# Side-chain replacements in a minibinder against a winged helix-turn-helix protein

A surface that combines aromatic rings, positive charges and a glycine-rich loop makes mixed demands on a binder. The rings offer area for packing, the charges are costly to bury without partners, and the loop presents mostly polar backbone. The site considered here, on a winged helix-turn-helix domain-containing protein from Nitrogeniibacter aestuarii, has all of these features. All structures and binding outcomes below come from computational prediction, and none is an experimental measurement.

Target sequence: MTQTLKLSVRVFVDDTIALGPGKLSLLESIADNGSISAAARAMGMSYARAWRLVDDMNRCFKTPLVITASGGKHGGGARVTDEGRQMLSVYREMQARVREAAADGYARIQPLLREHTED

Starting sequence of the 69-residue minibinder: SKKKYPPPTSEEFIRLAELVDKKLREKLFMMKPDKNGIVTIKLEDGSAIILEGKYEDQLKKLKKILGED

This is the structural model for those sequences.
């Protein structure tokens, strides 16, 4: 077993998660893959689920984070907007600050955790 | 004569996408509604399924095409 600290930050608008680990990962996957369908497949996620996550983000923010276009690989499918890239950067910075703030507590928890198994 | 319909709502579109995921997930390139309510399901091989009419007609046609009845 490996000891790790995993942190999860979720930003809500009403009852909808505007940003969270799943939506952030999907934004990254879309940036890497150039379409919602390819991004979903890369993550082992259904197309319907990925589309829902994009729809949620685009409805929660004043400007869209993902836009779709017809066409081919380099100019079609889907892309992350400048605003979407800004949100990736902001979220990553927020995570880093939360991790920094949690460091003391995590250090106190670690000696109480089971260290590892031989198998 | 041809009627124009509003695009499916987000929930209606997601319902259509769920049916596509069941049968065509690996083949799907993109699904997109237009402003006249037409939903195009574009496949990786370049073929397409065109759903016209109101949402209920689109759902019924898609179920029939996919063998879901």
């Amino acid at each position: 077993m490996t000891q790790t600290l995993k942190l999860s930050v979720r930003v809500f608008v009403d009852d909808t998660i505007a940003l969270g680990p799943g939506k952030l990962s999907l934004l990254e996957s879309i940036a890497d893959n150039g379409s919602i369908s390819a991004a979903a497949r890369a993550m082992g996620m259904s197309y319907a689920r990925a589309w829902r996550l994009v729809d949620d983000m685009n409805r929660c923010f004043k400007t869209p984070l993902v836009i779709t276009a017809s066409g081919g690989k380099h100019g079609g499918g889907a892309r992350v907007t400048d605003e979407g890239r800004q949100m990736l950067s902001v979220y990553r910075e927020m995570q880093a600050r939360v991790r920094e703030a949690a460091a003391d507590g995590y250090a106190r928890i670690q000696p109480l955790l089971r260290e590892h198994t031989e198998d | 004569s041809k009627k124009k319909y509003p695009p499916p709502t987000s929930e209606e579109f997601i319902r259509l996408a769920e049916l596509v995921d069941k049968k065509l997930r690996e083949k799907l390139f993109m699904m997109k509604p237009d402003k006249n309510g037409i939903v195009t399901i574009k496949l990786e091989d370049g073929s397409a399924i065109i759903l016209e009419g109101k949402y209920e007609d689109q759902l019924k046609k898609l179920k029939k095409i996919l063998g879901e009845d």

In the starting model, the binder's first helix lies against target Ser46, Tyr47, Ala48, Trp51, Arg52 and Asp55. The following loop and first strand make backbone hydrogen bonds to target Ser37, Arg41 and Tyr47. Each variant is built on and compared with the baseline, the best design up to that point.

## E18F + M30I

With E18F + M30I, predicted binding is reduced. Binder Glu18, in the first helix, only grazes target Ala48, and Met30, in the first strand, lightly contacts target Tyr47 and Gly77. The variant cannot be placed reliably on the target, and this pair alone does not show which hydrophobic replacement is responsible.

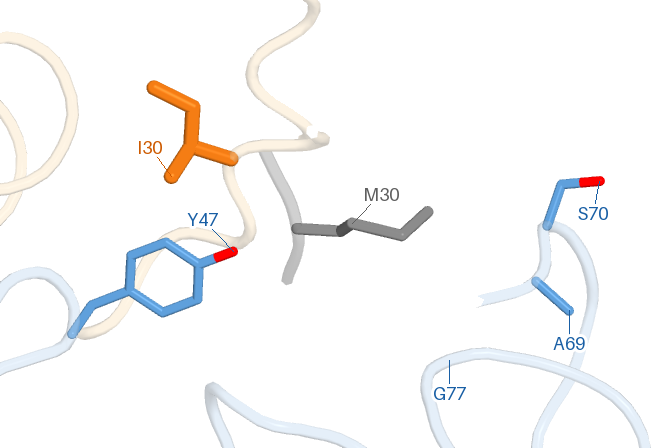
M30I laid onto the baseline pose near Tyr47, Ala69, Ser70 and Gly77, with the old side chain gray, the new one orange and target residues blue. Dashes in these pictures mark polar contacts in a single prediction; the description keeps to bonds found in a majority of the models.

## L28I + M30D

L28I + M30D leaves predicted binding about the same. In the binder's loop, Ile28 still packs against target Tyr47 but lacks the backbone hydrogen bond that Leu28 makes to target Arg41. Asp30 only brushes target Ser37 and Tyr47.

The pose shifts: binder Phe29 takes over the bond to Arg41 and Glu18 pairs with target Arg52, while binder Asp21 loses its bond to the Tyr47 backbone. Gains and losses appear to cancel, and the baseline is retained.

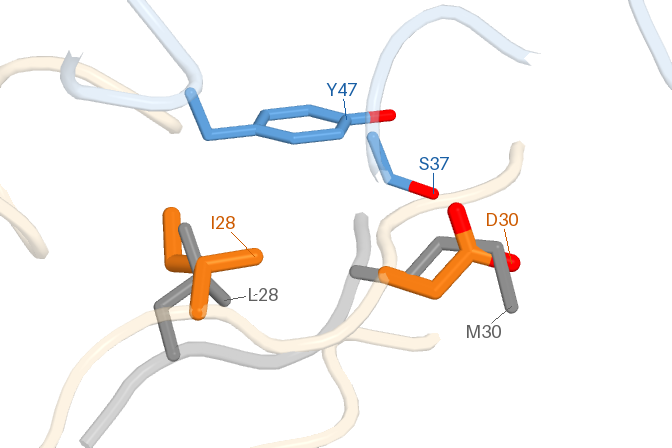
L28I and M30D beside target Ser37 and Tyr47, with the old binder laid onto the new pose.

## E44K

E44K is disfavored by the calculation. Glu44, in a binder loop, forms a salt bridge with target Arg41, and the lysine variant has no dependable bound arrangement. Reversing the charge probably exchanges an attraction for a repulsion.

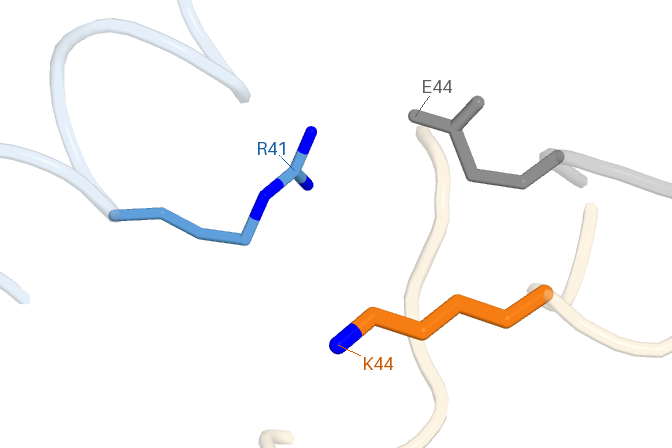
E44K shown with target Arg41.

## E18F

On its own, E18F is predicted to destabilize the complex, so it is sufficient for a loss without M30I. Binder Glu18 hardly meets target Ala48, and the placement of the phenylalanine variant is uncertain, leaving the result unexplained by contacts. Removing an acid from a helix that faces target Arg52 may contribute.

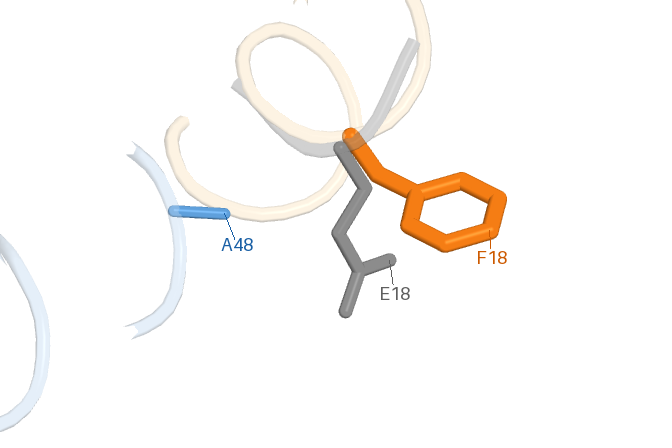
E18F next to target Ala48.

## M30N

Predicted binding is essentially unchanged by M30N. Binder Asn30 exchanges the methionine's marginal contacts for a hydrogen bond to the backbone of target Gly76. This strand position evidently accepts a polar group, but the new bond may only repay the cost of removing the amide from water. Met30 stays in the baseline.

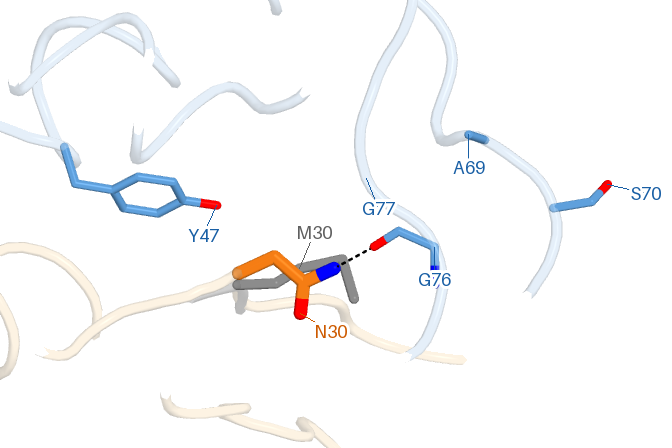
M30N among target Tyr47, Ala69, Ser70, Gly76 and Gly77.

## R25L

R25L is expected to hurt binding. Arg25, late in the binder's first helix, packs against target Ser46, whereas the leucine variant yields no trustworthy complex. A shorter, branched side chain may be unable to cover the same surface.

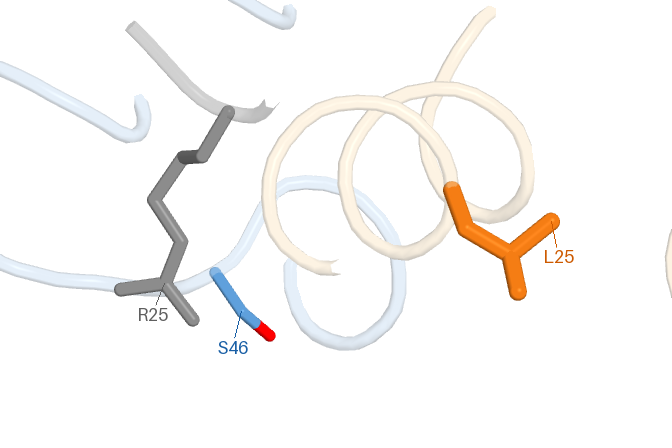
R25L laid onto the baseline pose near target Ser46.

## E44S

E44S lowers predicted binding. The binder loses the carboxylate that pairs with target Arg41, and its position on the target becomes uncertain. Serine brings no positive charge, so repulsion cannot be the whole story at position 44; a small hydroxyl side chain may simply fall short of the arginine.

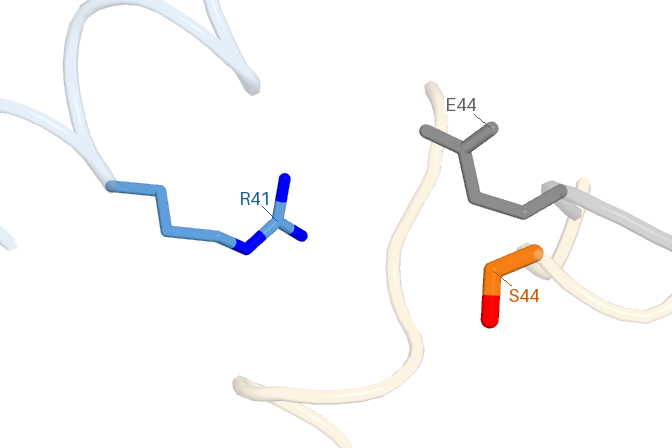
E44S and target Arg41.

## A17V + R25M

The calculation disfavors A17V + R25M, and gives no reliable structure for the pair. In the baseline, binder Ala17 packs against target Tyr47 and Ala48, and Arg25 against target Ser46. Valine could crowd a close fit and is less suited to a helix than alanine, but its effect cannot be separated from that of the methionine.

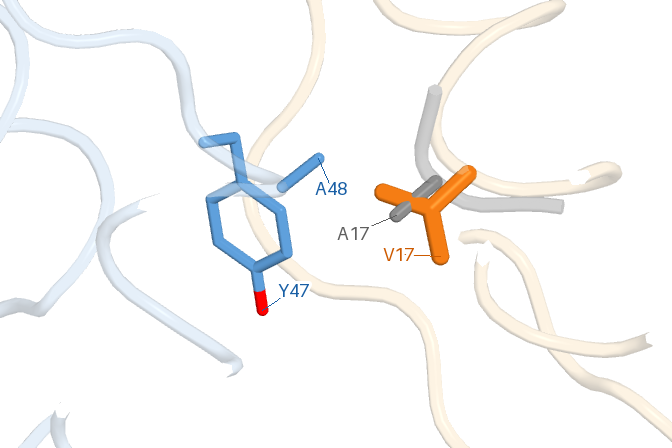
A17V against target Tyr47 and Ala48.

## M30E

With M30E, predicted binding is improved. Where the methionine makes only glancing contact, binder Glu30 hydrogen-bonds to target Tyr47. Binder Leu28 also gains a backbone hydrogen bond to target Ser37, and Lys32 packs against target Thr68.

Glutamate seems to combine a good acceptor with enough length to reach the tyrosine hydroxyl, a bond that neither aspartate nor asparagine makes in the earlier variants. This design becomes the baseline.

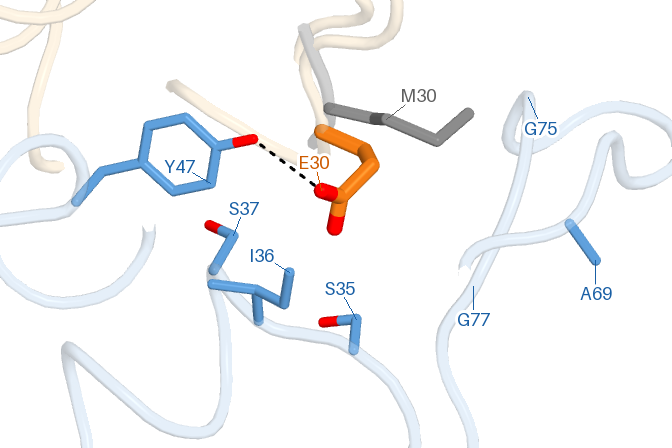
M30E with target Ser35, Ile36, Ser37, Tyr47, Ala69, Gly75 and Gly77.

## K32I + K42E

K32I + K42E is predicted to stabilize the complex greatly. In the binder's first strand, Lys32 packs against target Thr68 and hydrogen-bonds to its backbone; Ile32 instead rests on target Ala69 and Ser70. In the second strand, Lys42 only skims the target's glycine-rich loop, whereas Glu42 packs against Ser70 and hydrogen-bonds to the backbone of Gly71 and Gly72.

Binder Phe29 gives up its backbone bond to target Ser37 but gains packing against target Ser35, Gly72 and Lys73. A carboxylate suits exposed backbone amides, and removing lysines may ease the approach to a basic surface. The credit belongs to the pair, and both replacements are carried forward.

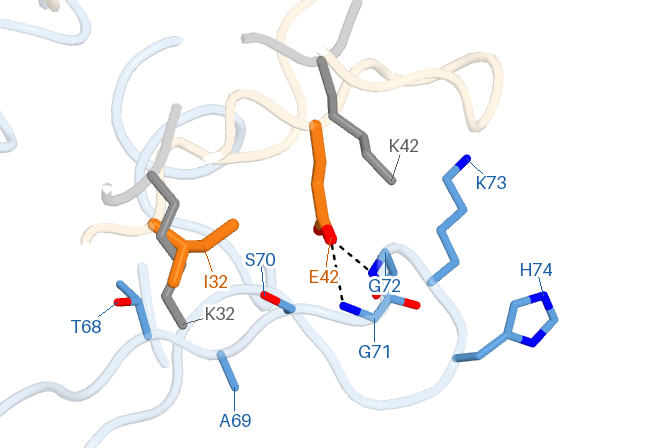
K32I and K42E along the target segment from Thr68 to His74.

## E30D

E30D sharply reduces predicted binding. In the current baseline, binder Glu30 hydrogen-bonds to target Tyr47 and the Ile36 backbone, and packs against target Ile36, Thr68 and Gly77. The aspartate variant finds no convincing fit. It keeps the charge but is a methylene shorter, which points to reach as the requirement. Its earlier tolerance, alongside L28I, is judged against a methionine that has little contact to lose.

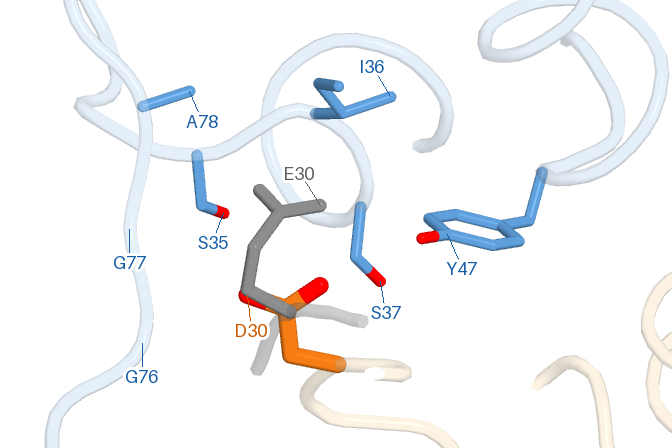
E30D with target Ser35, Ile36, Ser37, Tyr47, Gly76, Gly77 and Ala78.

## I32E + E42K

I32E + E42K is strongly disfavored by the calculation. Binder Glu32 keeps contact with target Ser70 but not Ala69, and Lys42 makes none of the glutamate's bonds to the Gly71 and Gly72 backbone. Binder Phe29 loses its packing against target Ser35, Gly72 and Lys73.

A new salt bridge from binder Glu26 to target Arg41 does not compensate. Since the pair preserves the binder's net charge, local chemistry appears decisive, although the two replacements again cannot be separated.

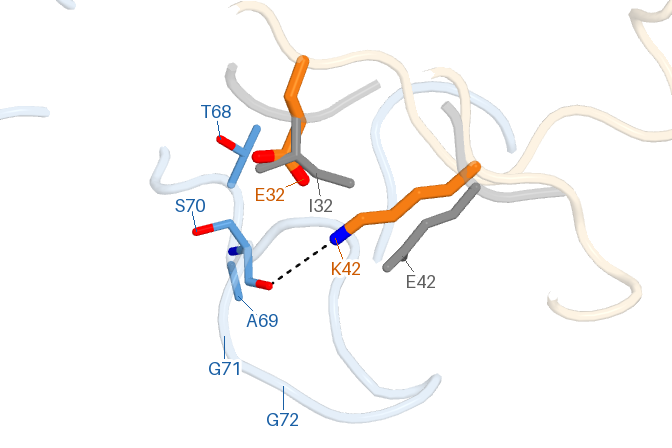
I32E and E42K along the target segment from Thr68 to Gly72.

## R25F

R25F is expected to help binding. In this baseline, binder Arg25 has only faint contact with target Ser37 and Arg41. Phe25 packs against target Ala40, Arg41, Ser46 and Tyr47, and its backbone hydrogen-bonds to Arg41. Binder Phe29 also regains its backbone bond to target Ser37.

A broad, flat ring plausibly covers this patch better than leucine could, although leucine is examined only in the starting background, where the arginine sits differently. Phe25 joins the baseline.

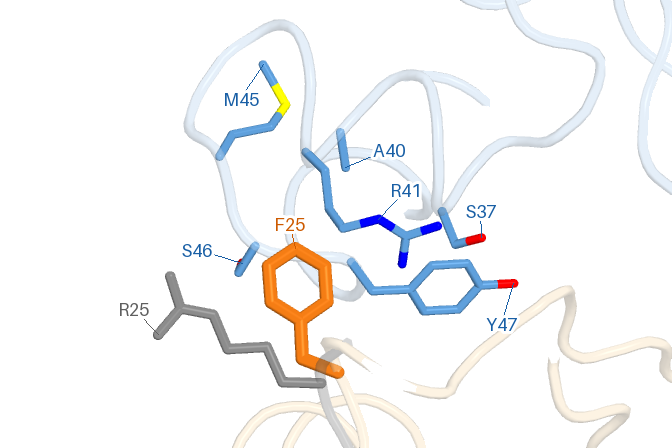
R25F with target Ser37, Ala40, Arg41, Met45, Ser46 and Tyr47.

## M31R

A large loss of predicted binding follows M31R. Met31, in the binder's first strand, packs against target Tyr47 and hydrogen-bonds to it through the backbone. No secure arrangement emerges with arginine. It has the same backbone groups, so the likely difficulty is a bulky, charged side chain where a nonpolar one meets the ring.

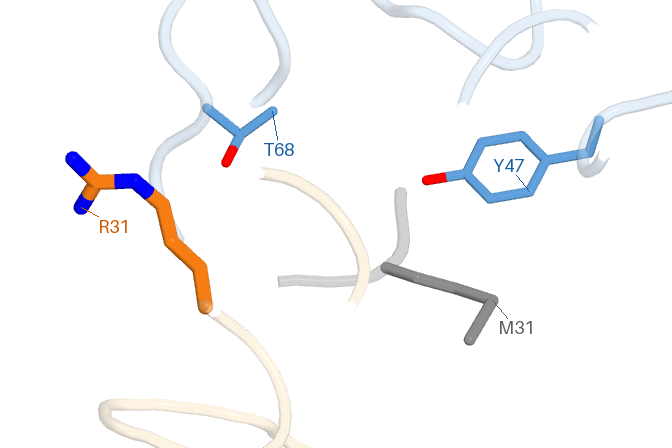
M31R laid onto the baseline pose near target Tyr47 and Thr68.

## E44Q

E44Q makes no appreciable difference to predicted binding. Binder Glu44 now forms salt bridges with target Arg41 and Lys73, while Gln44 merely grazes Arg41. Binder Phe29 loses contact with target Gly72 and Lys73, and Glu42 loses its bond to Gly72.

These losses do not explain the even outcome. Glutamine may succeed through its length and polarity, or this baseline may depend less on position 44 than the starting design does. Glu44 is retained.

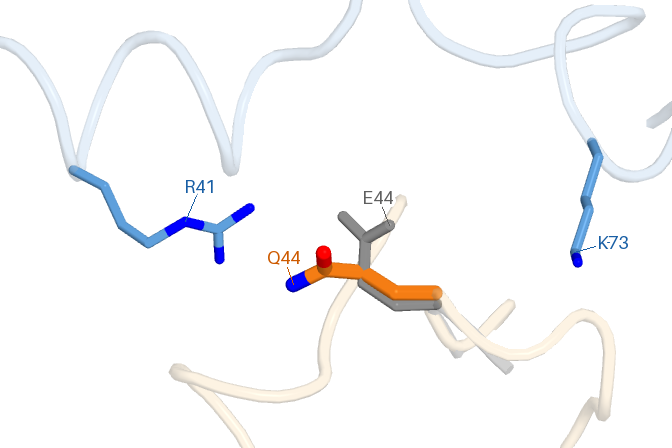
E44Q shown with target Arg41 and Lys73.

## E30D in the Phe25 background

Here too, E30D is predicted to destabilize the complex severely. Binder Glu30 now packs against target Tyr47 as well as hydrogen-bonding to it and to the Ile36 backbone. The shorter acid again leaves the binding mode unresolved, suggesting that the packing of Phe25 cannot make up for the lost reach.

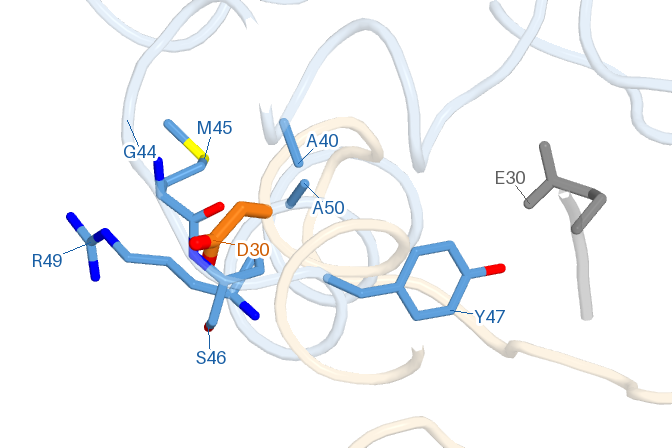
E30D laid onto the baseline pose, with target Ala40, Gly44, Met45, Ser46, Tyr47, Arg49 and Ala50.

## F13L + E30S

F13L + E30S is expected to hurt binding considerably, and the variant cannot be positioned with confidence. Phe13, in the binder's first helix, packs against target Trp51, and leucine removes that aromatic pairing. Serine has neither the charge nor the length of binder Glu30. The aspartate results suggest that E30S could suffice for the loss, but neither replacement is isolated.

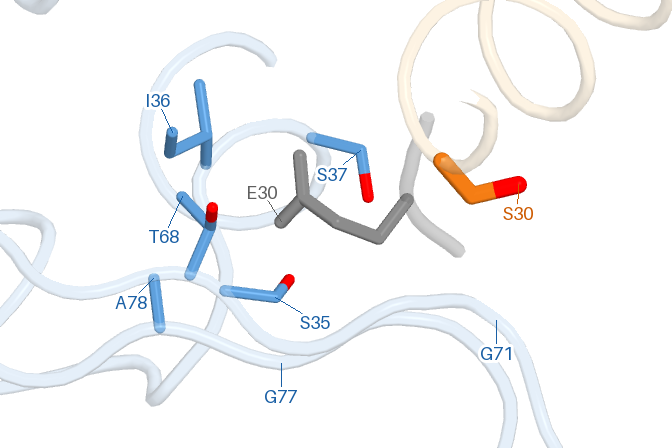
E30S with target Ser35, Ile36, Ser37, Thr68, Gly71, Gly77 and Ala78.

## The resulting design

The best design overall carries R25F + M30E + K32I + K42E. Its predicted binding is much improved over the start, and its interface is modelled with confidence.

Final sequence: SKKKYPPPTSEEFIRLAELVDKKLFEKLFEMIPDKNGIVTIELEDGSAIILEGKYEDQLKKLKKILGED

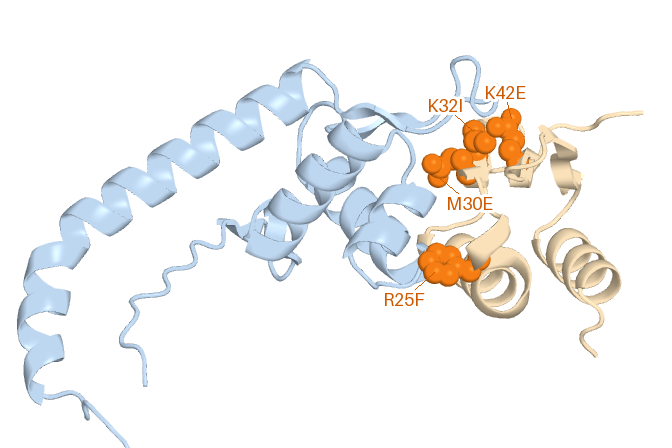
The final complex, with the target pale blue, the binder pale orange and the side chains that differ from the start as orange spheres.

## What the target asks of a binder

The predictions favor a binder that surrounds target Tyr47 and supplies acceptors to the nearby backbone. The clearest requirements are a glutamate at binder position 30, long enough to reach both Tyr47 and the Ile36 backbone, and a nonpolar methionine at 31. Phenylalanine is favored at 25, against target Ala40, Arg41, Ser46 and Tyr47. Ile32 and Glu42 are favored as a pair, though only Glu42 remains a clear contact in the final model, where it binds the glycine-rich loop beside binder Phe29. Position 44, facing target Arg41 and Lys73, takes glutamate or, in the final background, glutamine.

The binder's first helix carries the rest of the modelled interface. Phe13 and Ile14 pack against target Trp51, the small Ala17 and the acidic Asp21 meet Tyr47 and Ala48, and Ser10 and Glu11 pair with target Asp55 and Arg52, respectively. None of these is varied alone, so their roles rest on the modelled contacts.

The predictions argue against shortening Glu30, placing a positive charge at 31 or 44, and combining Glu32 with Lys42. In the starting background they also disfavor Phe18, Leu25 and Ser44. Neither added hydrophobicity nor the right charge appears sufficient by itself: the favored side chains also have the shape and reach to meet their partners.